A binder for this site on a bacterial HD domain-containing protein has to satisfy several kinds of chemistry at once. Histidines and aspartates cluster beside nonpolar and aromatic side chains, and charges of both signs lie along a neighboring helix. Covering the greasy surface can pay, but every polar group buried along with it loses its water and needs a new partner.

Target sequence: MENYIEKMQKHIHNGRSEEMENRIERLRKYIDEILLNMKDTQERRCGYIHLYGVSQTCAFIALKRNLDFELATMVGMLHDLHSYKAMNTENHAEHGAVWARQILDELSLTTENETDLICSAIRNHSSKATTHSAFDEVLKDADVLQHYLYNPLFPVMEHEKCRLQNLLTEFGIK

Starting design, an 80-residue minibinder: MKKYTPDEALERALEAISANPSLSSLSEEERRSYAESVVSAAGGDEVSEEKLEELLYMLKESQGSSPETIKIQIYNYFRS

A model of the two together, with the target as the first chain:
């Protein structure tokens, strides 16, 4: 039986090429530069909690479902980045997808197919009442679950209850 | 007529904040600043009835957490 740590290490090493370095570290560096240069301490804290919390939750869900956890980690870090860079929440899913493509292209982090997967997940993530691809659903699930993981005393929003309950059942938490 | 100005949303948020024991440590000045922050997160020039209802629900039903933790969760909720 191959353990999960060995699977994660093999996946990361197999994703590397001459034109692709440790891309999770490179993306994290880019995001950290944005967040650490924010003047408002409250906004900076919100960014760290949300972007990296959703990123780790995405990776965990992807591992459980046998999906690409490295891409899931990246989609979580990118999904709301434009809200913290541009300080604007209007049409955030569409703007987030546009910014994500620009960042991924600028840093040369992903193949075209990988970029399309990430951007689709981001574009669709606010549509939580609709079901999209298996990869798209990882981000939606991570968004909802993160609210509860950050603070279990947070009231569960009515429209998130079914998705949250299904996630807890999937992970055997009831 | 299902939309609210920031001022209308602020008055409703202040009522919810004042009624929540978990937010009782906020001074009067702090409550207004807090309300302004969460109303801004819920909308710009106008706040839809749906978003205001969500905001008020979170303000009324958040218990056992610090005002800072509640505000962070509200802010991140509206950014999701």
């Amino acid at each position: 039986m191959e353990n999960y740590i060995e699977k994660m290490q093999k996946h990361i090493h197999n994703g590397r090429s001459e034109e692709m370095e440790n891309r999770i570290e490179r993306l994290r560096k880019y995001i950290d530069e944005i967040l650490l240069n924010m003047k408002d301490t409250q906004e900076r804290r919100c960014g760290y909690i949300h972007l990296y919390g959703v990123s780790q939750t995405c990776a965990f869900i992807a591992l459980k479902r046998n999906l690409d956890f490295e891409l899931a980690t990246m989609v979580g870090m990118l999904h709301d980045l434009h809200s913290y860079k541009a300080m604007n929440t209007e049409n955030h899913a569409e703007h987030g997808a546009v910014w994500a493509r620009q960042i991924l292209d600028e840093l040369s982090l992903t193949t075209e197919n990988e970029t399309d997967l990430i951007c689709s997940a981001i574009r669709n993530h606010s549509s939580k009442a609709t079901t999209h691809s298996a990869f798209d659903e990882v981000l939606k699930d991570a968004d909802v679950l993160q609210h509860y993981l950050y603070n279990p005393l947070f009231p569960v929003m009515e429209h998130e209850k079914c998705r949250l309950q299904n996630l807890l059942t999937e992970f055997g938490i009831k | 007529m299902k939309k609210y100005t920031p001022d209308e949303a602020l008055e409703r948020a202040l009522e919810a904040i004042s009624a929540n024991p978990s937010l009782s440590s906020l001074s009067e000045e702090e409550r207004r600043s807090y309300a302004e922050s969460v109303v801004s997160a819920a909308g710009g020039d106008e706040v839809s009835e749906e978003k205001l209802e969500e905001l008020l629900y979170m303000l009324k039903e958040s218990q056992g957490s610090s005002p800072e933790t509640i505000k962070i969760q509200i802010y991140n909720y509206f950014r999701s």

Nothing here is measured in a lab: both the structures and the effect of each mutation are computed.

The binder lays its fourth helix, including residues 68 to 79, across the site, ending with S80 at target H147. Its third helix leans on a target loop bearing F154, P155 and M157. Each mutant is built on the current lead, the best binder so far, which at first is the starting design.

The Y57I change seems to do nothing to predicted binding. Tyrosine at this third-helix position rests on target P155 and M157, whereas isoleucine reaches only P155. The aromatic ring appears dispensable, but with no gain the mutation is not kept.

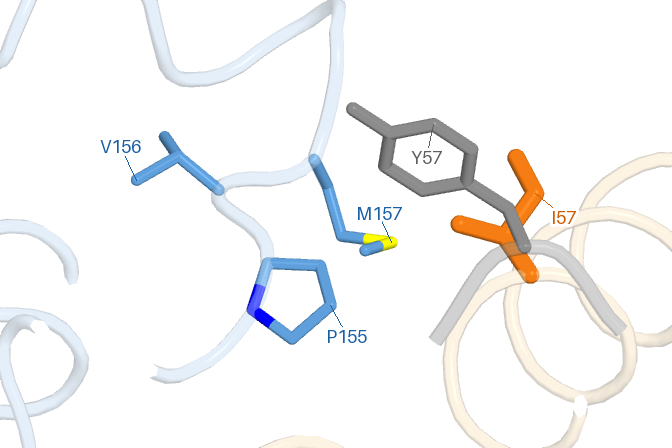
Y57I near target P155, V156 and M157, with the old side chain in gray, the new one in orange and target residues in blue. Throughout, dashed lines are the polar contacts of just the one model drawn; the text follows the consensus of the predictions, so the two can differ.

Under S62I, G64L and Y77N, the interface is predicted to become weaker. In the binder's loop, I62 settles against target F154 and P155, while L64 finds no lasting partner. In the fourth helix, N77 touches target H147 and F154 but gives up tyrosine's contact with M157 and hydrogen bond to H159. That lost reach is a plausible cause, though the three effects cannot be separated.

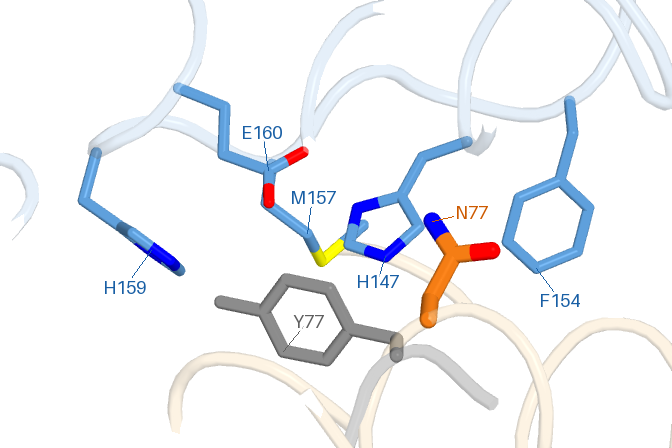
Y77N among target H147, F154, M157, H159 and E160.

The binder with E54S, Q63R and Y75P is a far weaker predicted hit than the current lead. The model cannot place it reliably. Previously, E54 lay against target M157, Q63 grazed target L153, and Y75 met target E43 and C46. Proline lacks the backbone hydrogen that a helix needs, so disruption of the fourth helix is the natural suspect.

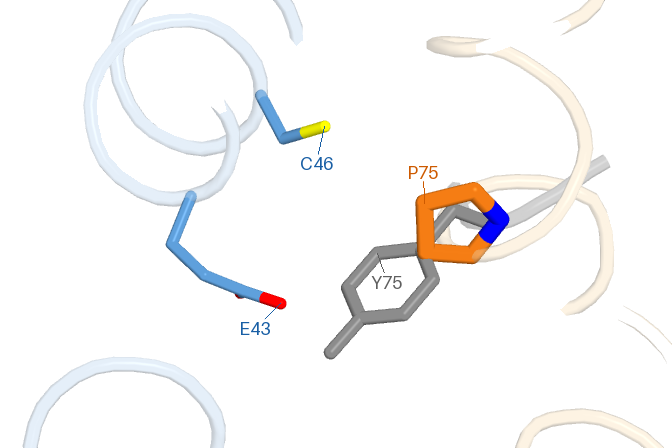
Y75P, laid onto the earlier design's pose, beside target E43 and C46.

The K3R substitution is neutral with respect to predicted affinity. Neither lysine nor arginine makes a persistent target contact from this loop near the binder's N-terminus, and the charge is conserved.

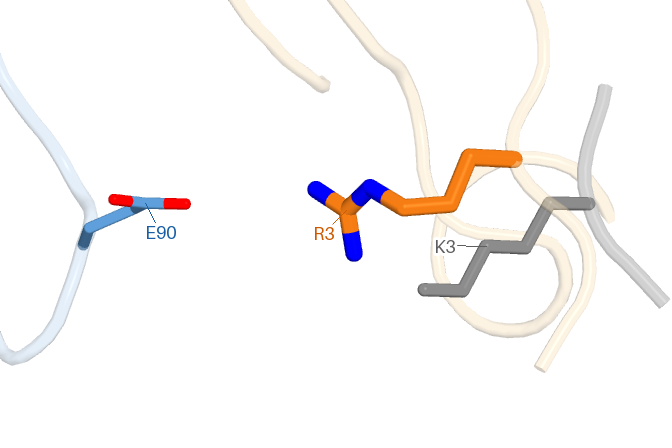
K3R, shown with target E90.

Per the model, binding after M58Q and I72D moves neither up nor down. D72 trades isoleucine's contact with target I49 for a salt bridge to R45 and a hydrogen bond to Q42. In the third helix, Q58 keeps target M157 but loses F154, and binder S65 also drops its hydrogen bond to target N151. Gains and losses may cancel, and the starting design remains the current lead.

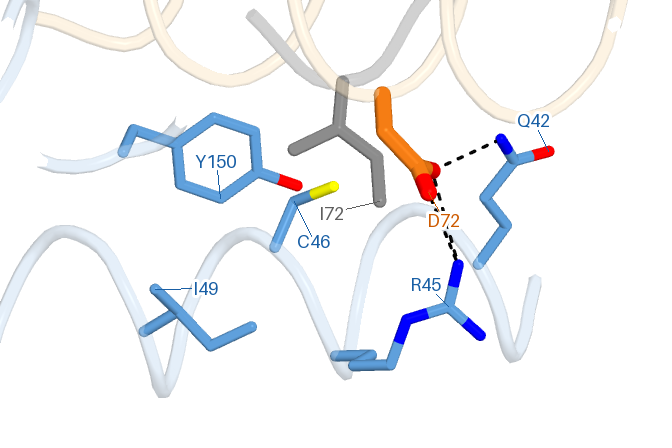
I72D among target Q42, R45, C46, I49 and Y150.

Should Y57I and N76I be adopted, the target is expected to be held more tightly. N76 lay against target H50 and hydrogen-bonded to Y84; isoleucine gives up that bond and nestles against C46, I49 and H50. Because Y57I alone was neutral, the gain probably comes from placing a nonpolar group at 76 against this largely nonpolar patch. I57 now touches only target M157. Both mutations are carried forward.

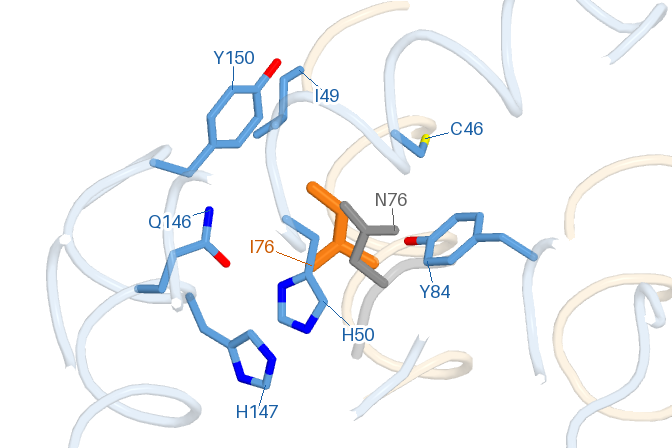
N76I surrounded by target C46, I49, H50, Y84, Q146, H147 and Y150.

The I57A and Y75I changes seem to leave modelled binding where it is. A57 no longer reaches target M157, and position 75 shifts its contact from target E43 to C46. Either both changes are minor or they offset each other, and the pair is set aside.

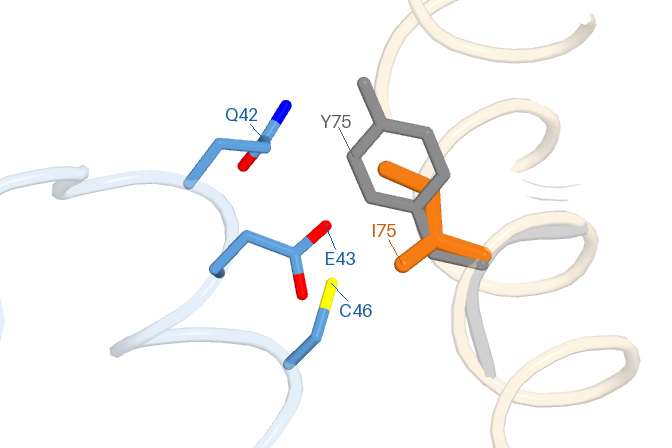
Y75I beside target Q42, E43 and C46.

Under F78L, the computed interface becomes weaker. Both phenylalanine and leucine merely brush target T89, so direct contacts do not explain the result. Elsewhere, binder S80 loses a hydrogen bond to target D143 and binder Y75 slips from target E43 to Q42, hinting that the ring helps position the fourth helix.

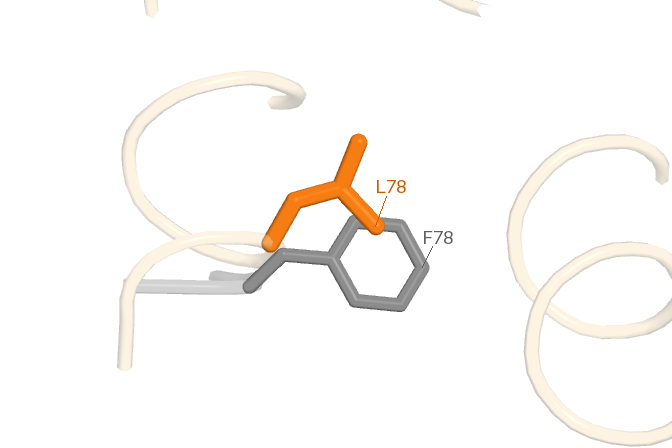
F78L, with no target residue near enough to draw.

With T69I and S80A, the binder is a weaker predicted hit than the current lead. I69 only skims target N151, on which threonine rested. The terminal serine had hydrogen bonds to target H50, D143 and H147, plus backbone bonds to target D80 and H92, and alanine retains none of them. Removing a hydroxyl from so polar a pocket is probably costly, although T69I may share the blame.

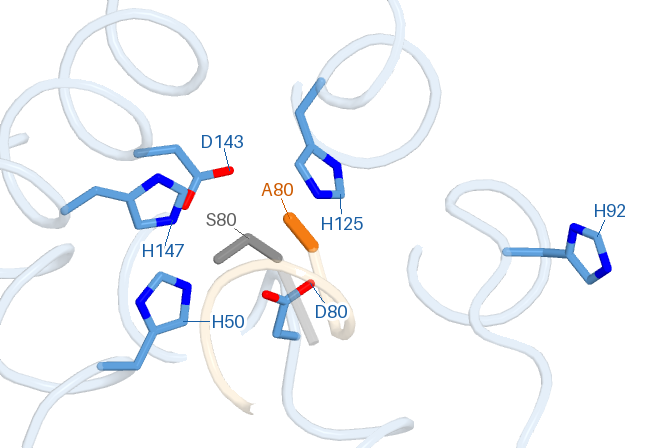
S80A among target H50, D80, H92, H125, D143 and H147.

The S65M and I76F substitutions reduce predicted affinity. In the binder's loop, M65 spreads over target N151, L153 and F154, but both serine's hydrogen bond to N151 and the one from binder Q73 disappear. F76 keeps isoleucine's partners, adding target Y150 and a backbone hydrogen bond to H147. More contact is not always better: the lost bonds or the ring's bulk may outweigh it.

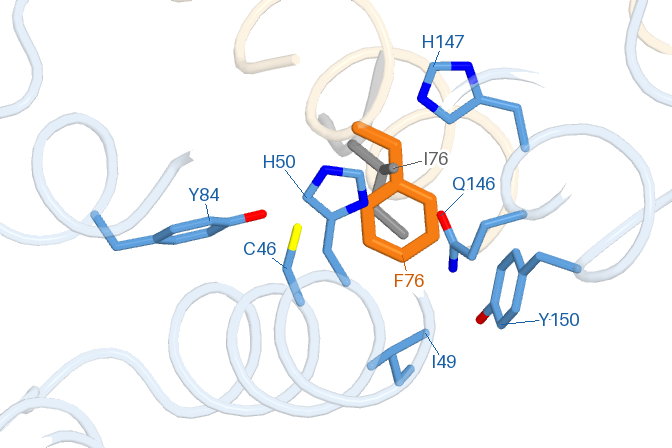
I76F surrounded by target C46, I49, H50, Y84, Q146, H147 and Y150.

Per the model, binding after E68N, I72L and Y77M moves downward. All three sit in the fourth helix. Uncharged N68 forfeits the salt bridge to target R45, and L72 exchanges target Y150 for C46. M77 rests on target H147, abandoning M157 and the hydrogen bond to H159. The missing polar interactions could explain the decline, but no single mutation is isolated.

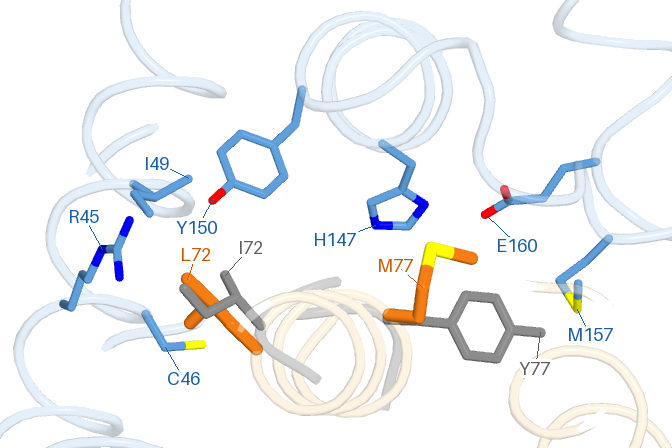
I72L and Y77M with target R45, C46, I49, H147, Y150, M157 and E160.

Should I72D be adopted by itself, the model expects the target to be held more tightly. Isoleucine simply lay against target R45 and Y150. Aspartate forms a salt bridge with R45, hydrogen-bonds to Q42 and touches C46, apparently outweighing the loss of binder R79's salt bridge to target E43. I72D joins the current lead. It gave no gain alongside M58Q in the starting design, which suggests that its value depends on the surrounding sequence.

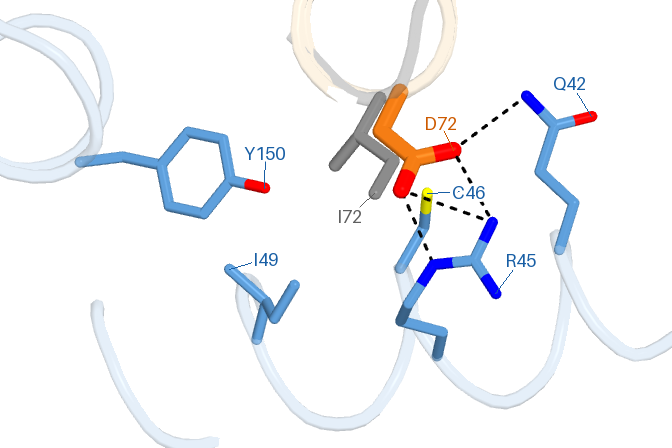
I72D beside target Q42, R45, C46, I49 and Y150.

The binder with M58Q, Q73S and Y75I is a stronger predicted hit than the current lead. Q58 retains target F154 and M157, the smaller S73 preserves the hydrogen bond to target N151, and I75 keeps target Q42 and C46 while releasing E43 and Y84. Position 73 lets go of target Y150, which binder D72 and I76 now touch, and binder T69 gains contact with target N151. Trimmer side chains may let the helix seat better, though the credit belongs to the set. All three are kept.

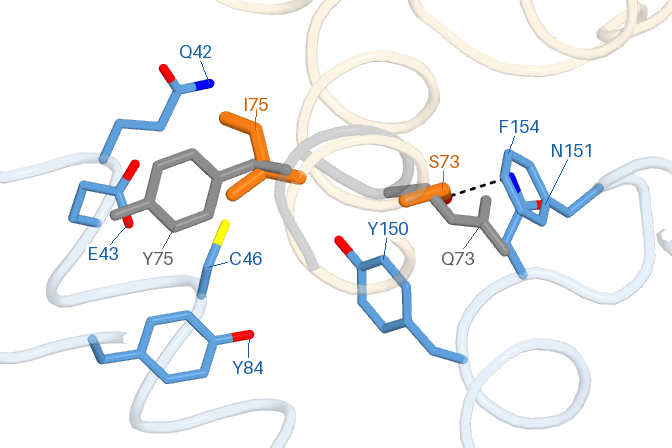
Y75I and Q73S with target Q42, E43, C46, Y84, Y150, N151 and F154.

The K51R, S65I and R79A substitutions sharply reduce predicted affinity, leaving no trustworthy arrangement of the complex. Binder K51 hardly reached target T89, but S65 hydrogen-bonded to target N151, and R79 paired with target E43 while lying along S83, Y84 and M87. Isoleucine and alanine side chains cannot supply those polar interactions, so either loss could be responsible.

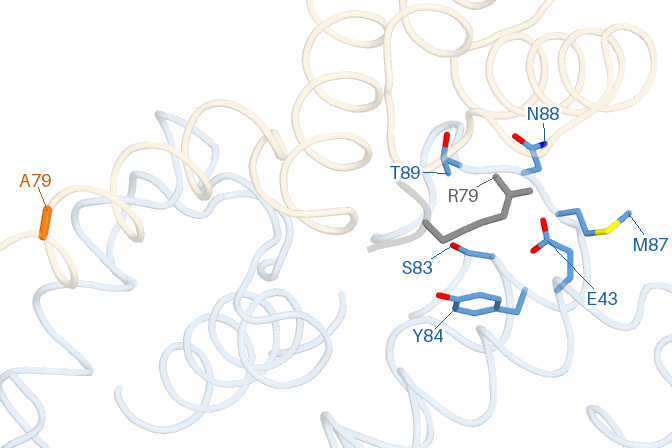
R79A, laid onto the earlier design's pose, with target E43, S83, Y84, M87, N88 and T89.

Per the model, binding after M1G, E68L and T69I moves steeply downward, and the binder's placement becomes uncertain. M1 had no regular target partner, whereas E68 formed a salt bridge with target R45 and T69 rested on target N151. Positions 68 and 69 each featured in an earlier weakened mutant, which casts suspicion on this end of the fourth helix without singling out either.

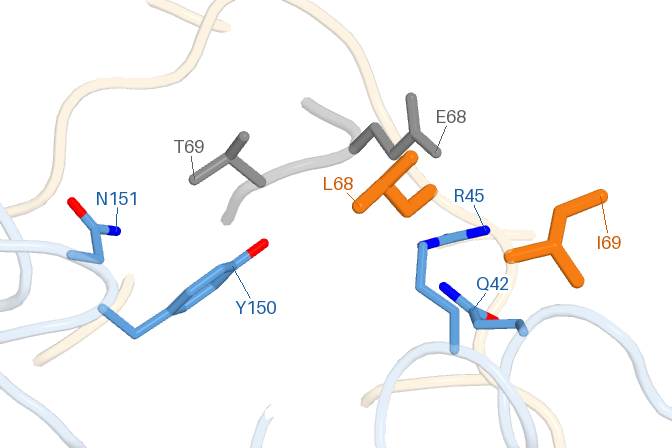
E68L and T69I, laid onto the earlier design's pose, near target Q42, R45, Y150 and N151.

Under E54V, I76R and R79K, the interface is predicted to become much weaker. V54 loses glutamate's hydrogen bond to target H159, while K79 preserves the salt bridge to target E43 but leaves M87. R76 abandons target C46, I49 and Y150 to bond with H50, Q146 and D143. Those bonds look attractive, yet they may not repay the cost of burying a charge and giving up the nonpolar patch. The other two mutations may also contribute.

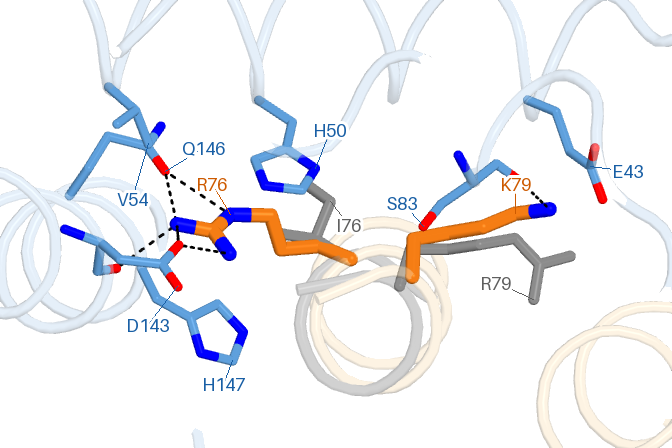
I76R and R79K with target E43, H50, V54, S83, D143, Q146 and H147.

The D45E change seems to have no effect on predicted binding. This binder loop position stays acidic and has no lasting target contact in either form, so the current lead stands.

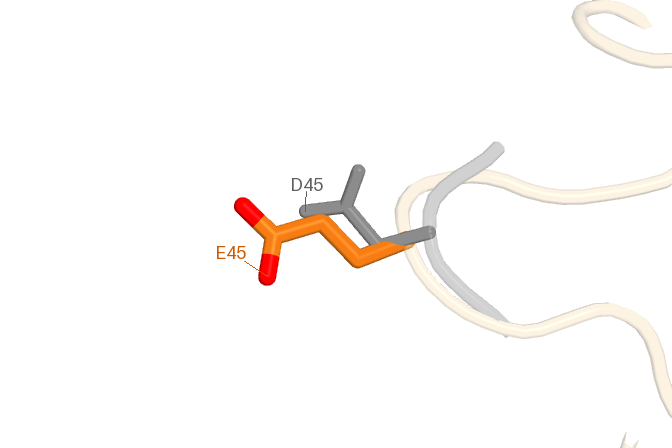
D45E, with no target residue near enough to draw.

The K3R substitution, made now in the current lead, is neutral for computed affinity. As before, neither side chain engages the target consistently, and the mutation is not kept.

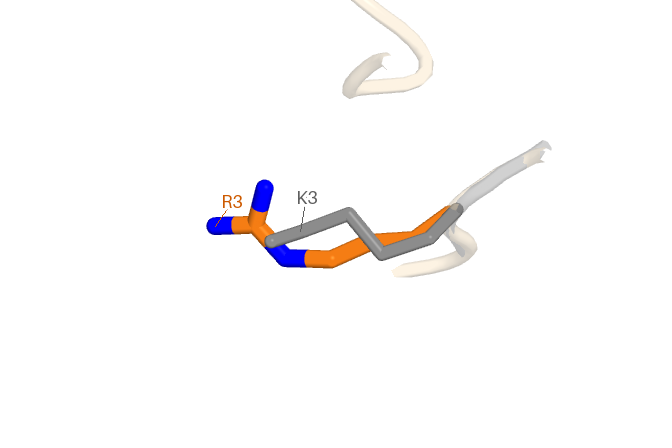
K3R, with no target residue near enough to draw.

The best design overall carries Y57I, M58Q, I72D, Q73S, Y75I and N76I. It is predicted to bind far better than the starting design, and its interface is modelled with confidence.

Final sequence: MKKYTPDEALERALEAISANPSLSSLSEEERRSYAESVVSAAGGDEVSEEKLEELLIQLKESQGSSPETIKDSIIIYFRS

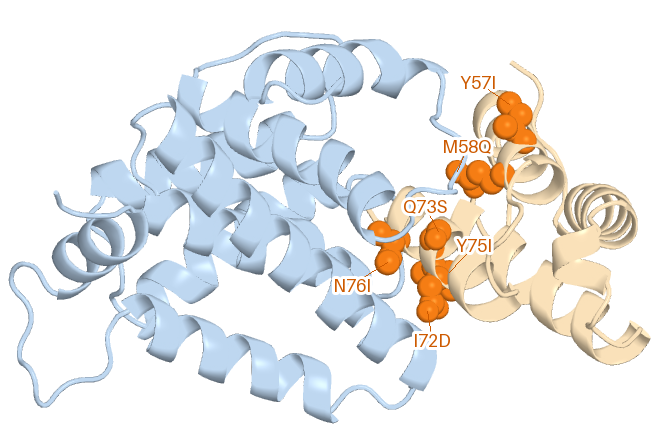
The final complex, with the target in pale blue, the binder in pale orange and the side chains that differ from the start as orange spheres.

The predictions favor a binder whose fourth helix matches this target patch by patch. The clearest preferences are a medium-sized nonpolar residue at 76, isoleucine against target C46, I49, H50 and Y150, and, with that in place, aspartate at 72 facing target R45 and Q42. Compact S73 and I75 are favored as a set with Q58, which helps the third helix cover target F154 and M157.

Evidence from combined mutations also favors keeping an acid at 68 for target R45, arginine at 79 for target E43, and tyrosine at 77 near target M157 and H159. Small hydroxyl-bearing residues suit 65 and 69 beside target N151, and 80 in the pocket of histidines and aspartates. Binder F78 is worth keeping despite its scant contact, while conservative swaps at 3 and 45 offer nothing. The mutants that fare poorly in the model caution against proline within the fourth helix, a bulky or charged residue at 76, and nonpolar replacements for the polar anchors at either end of that helix.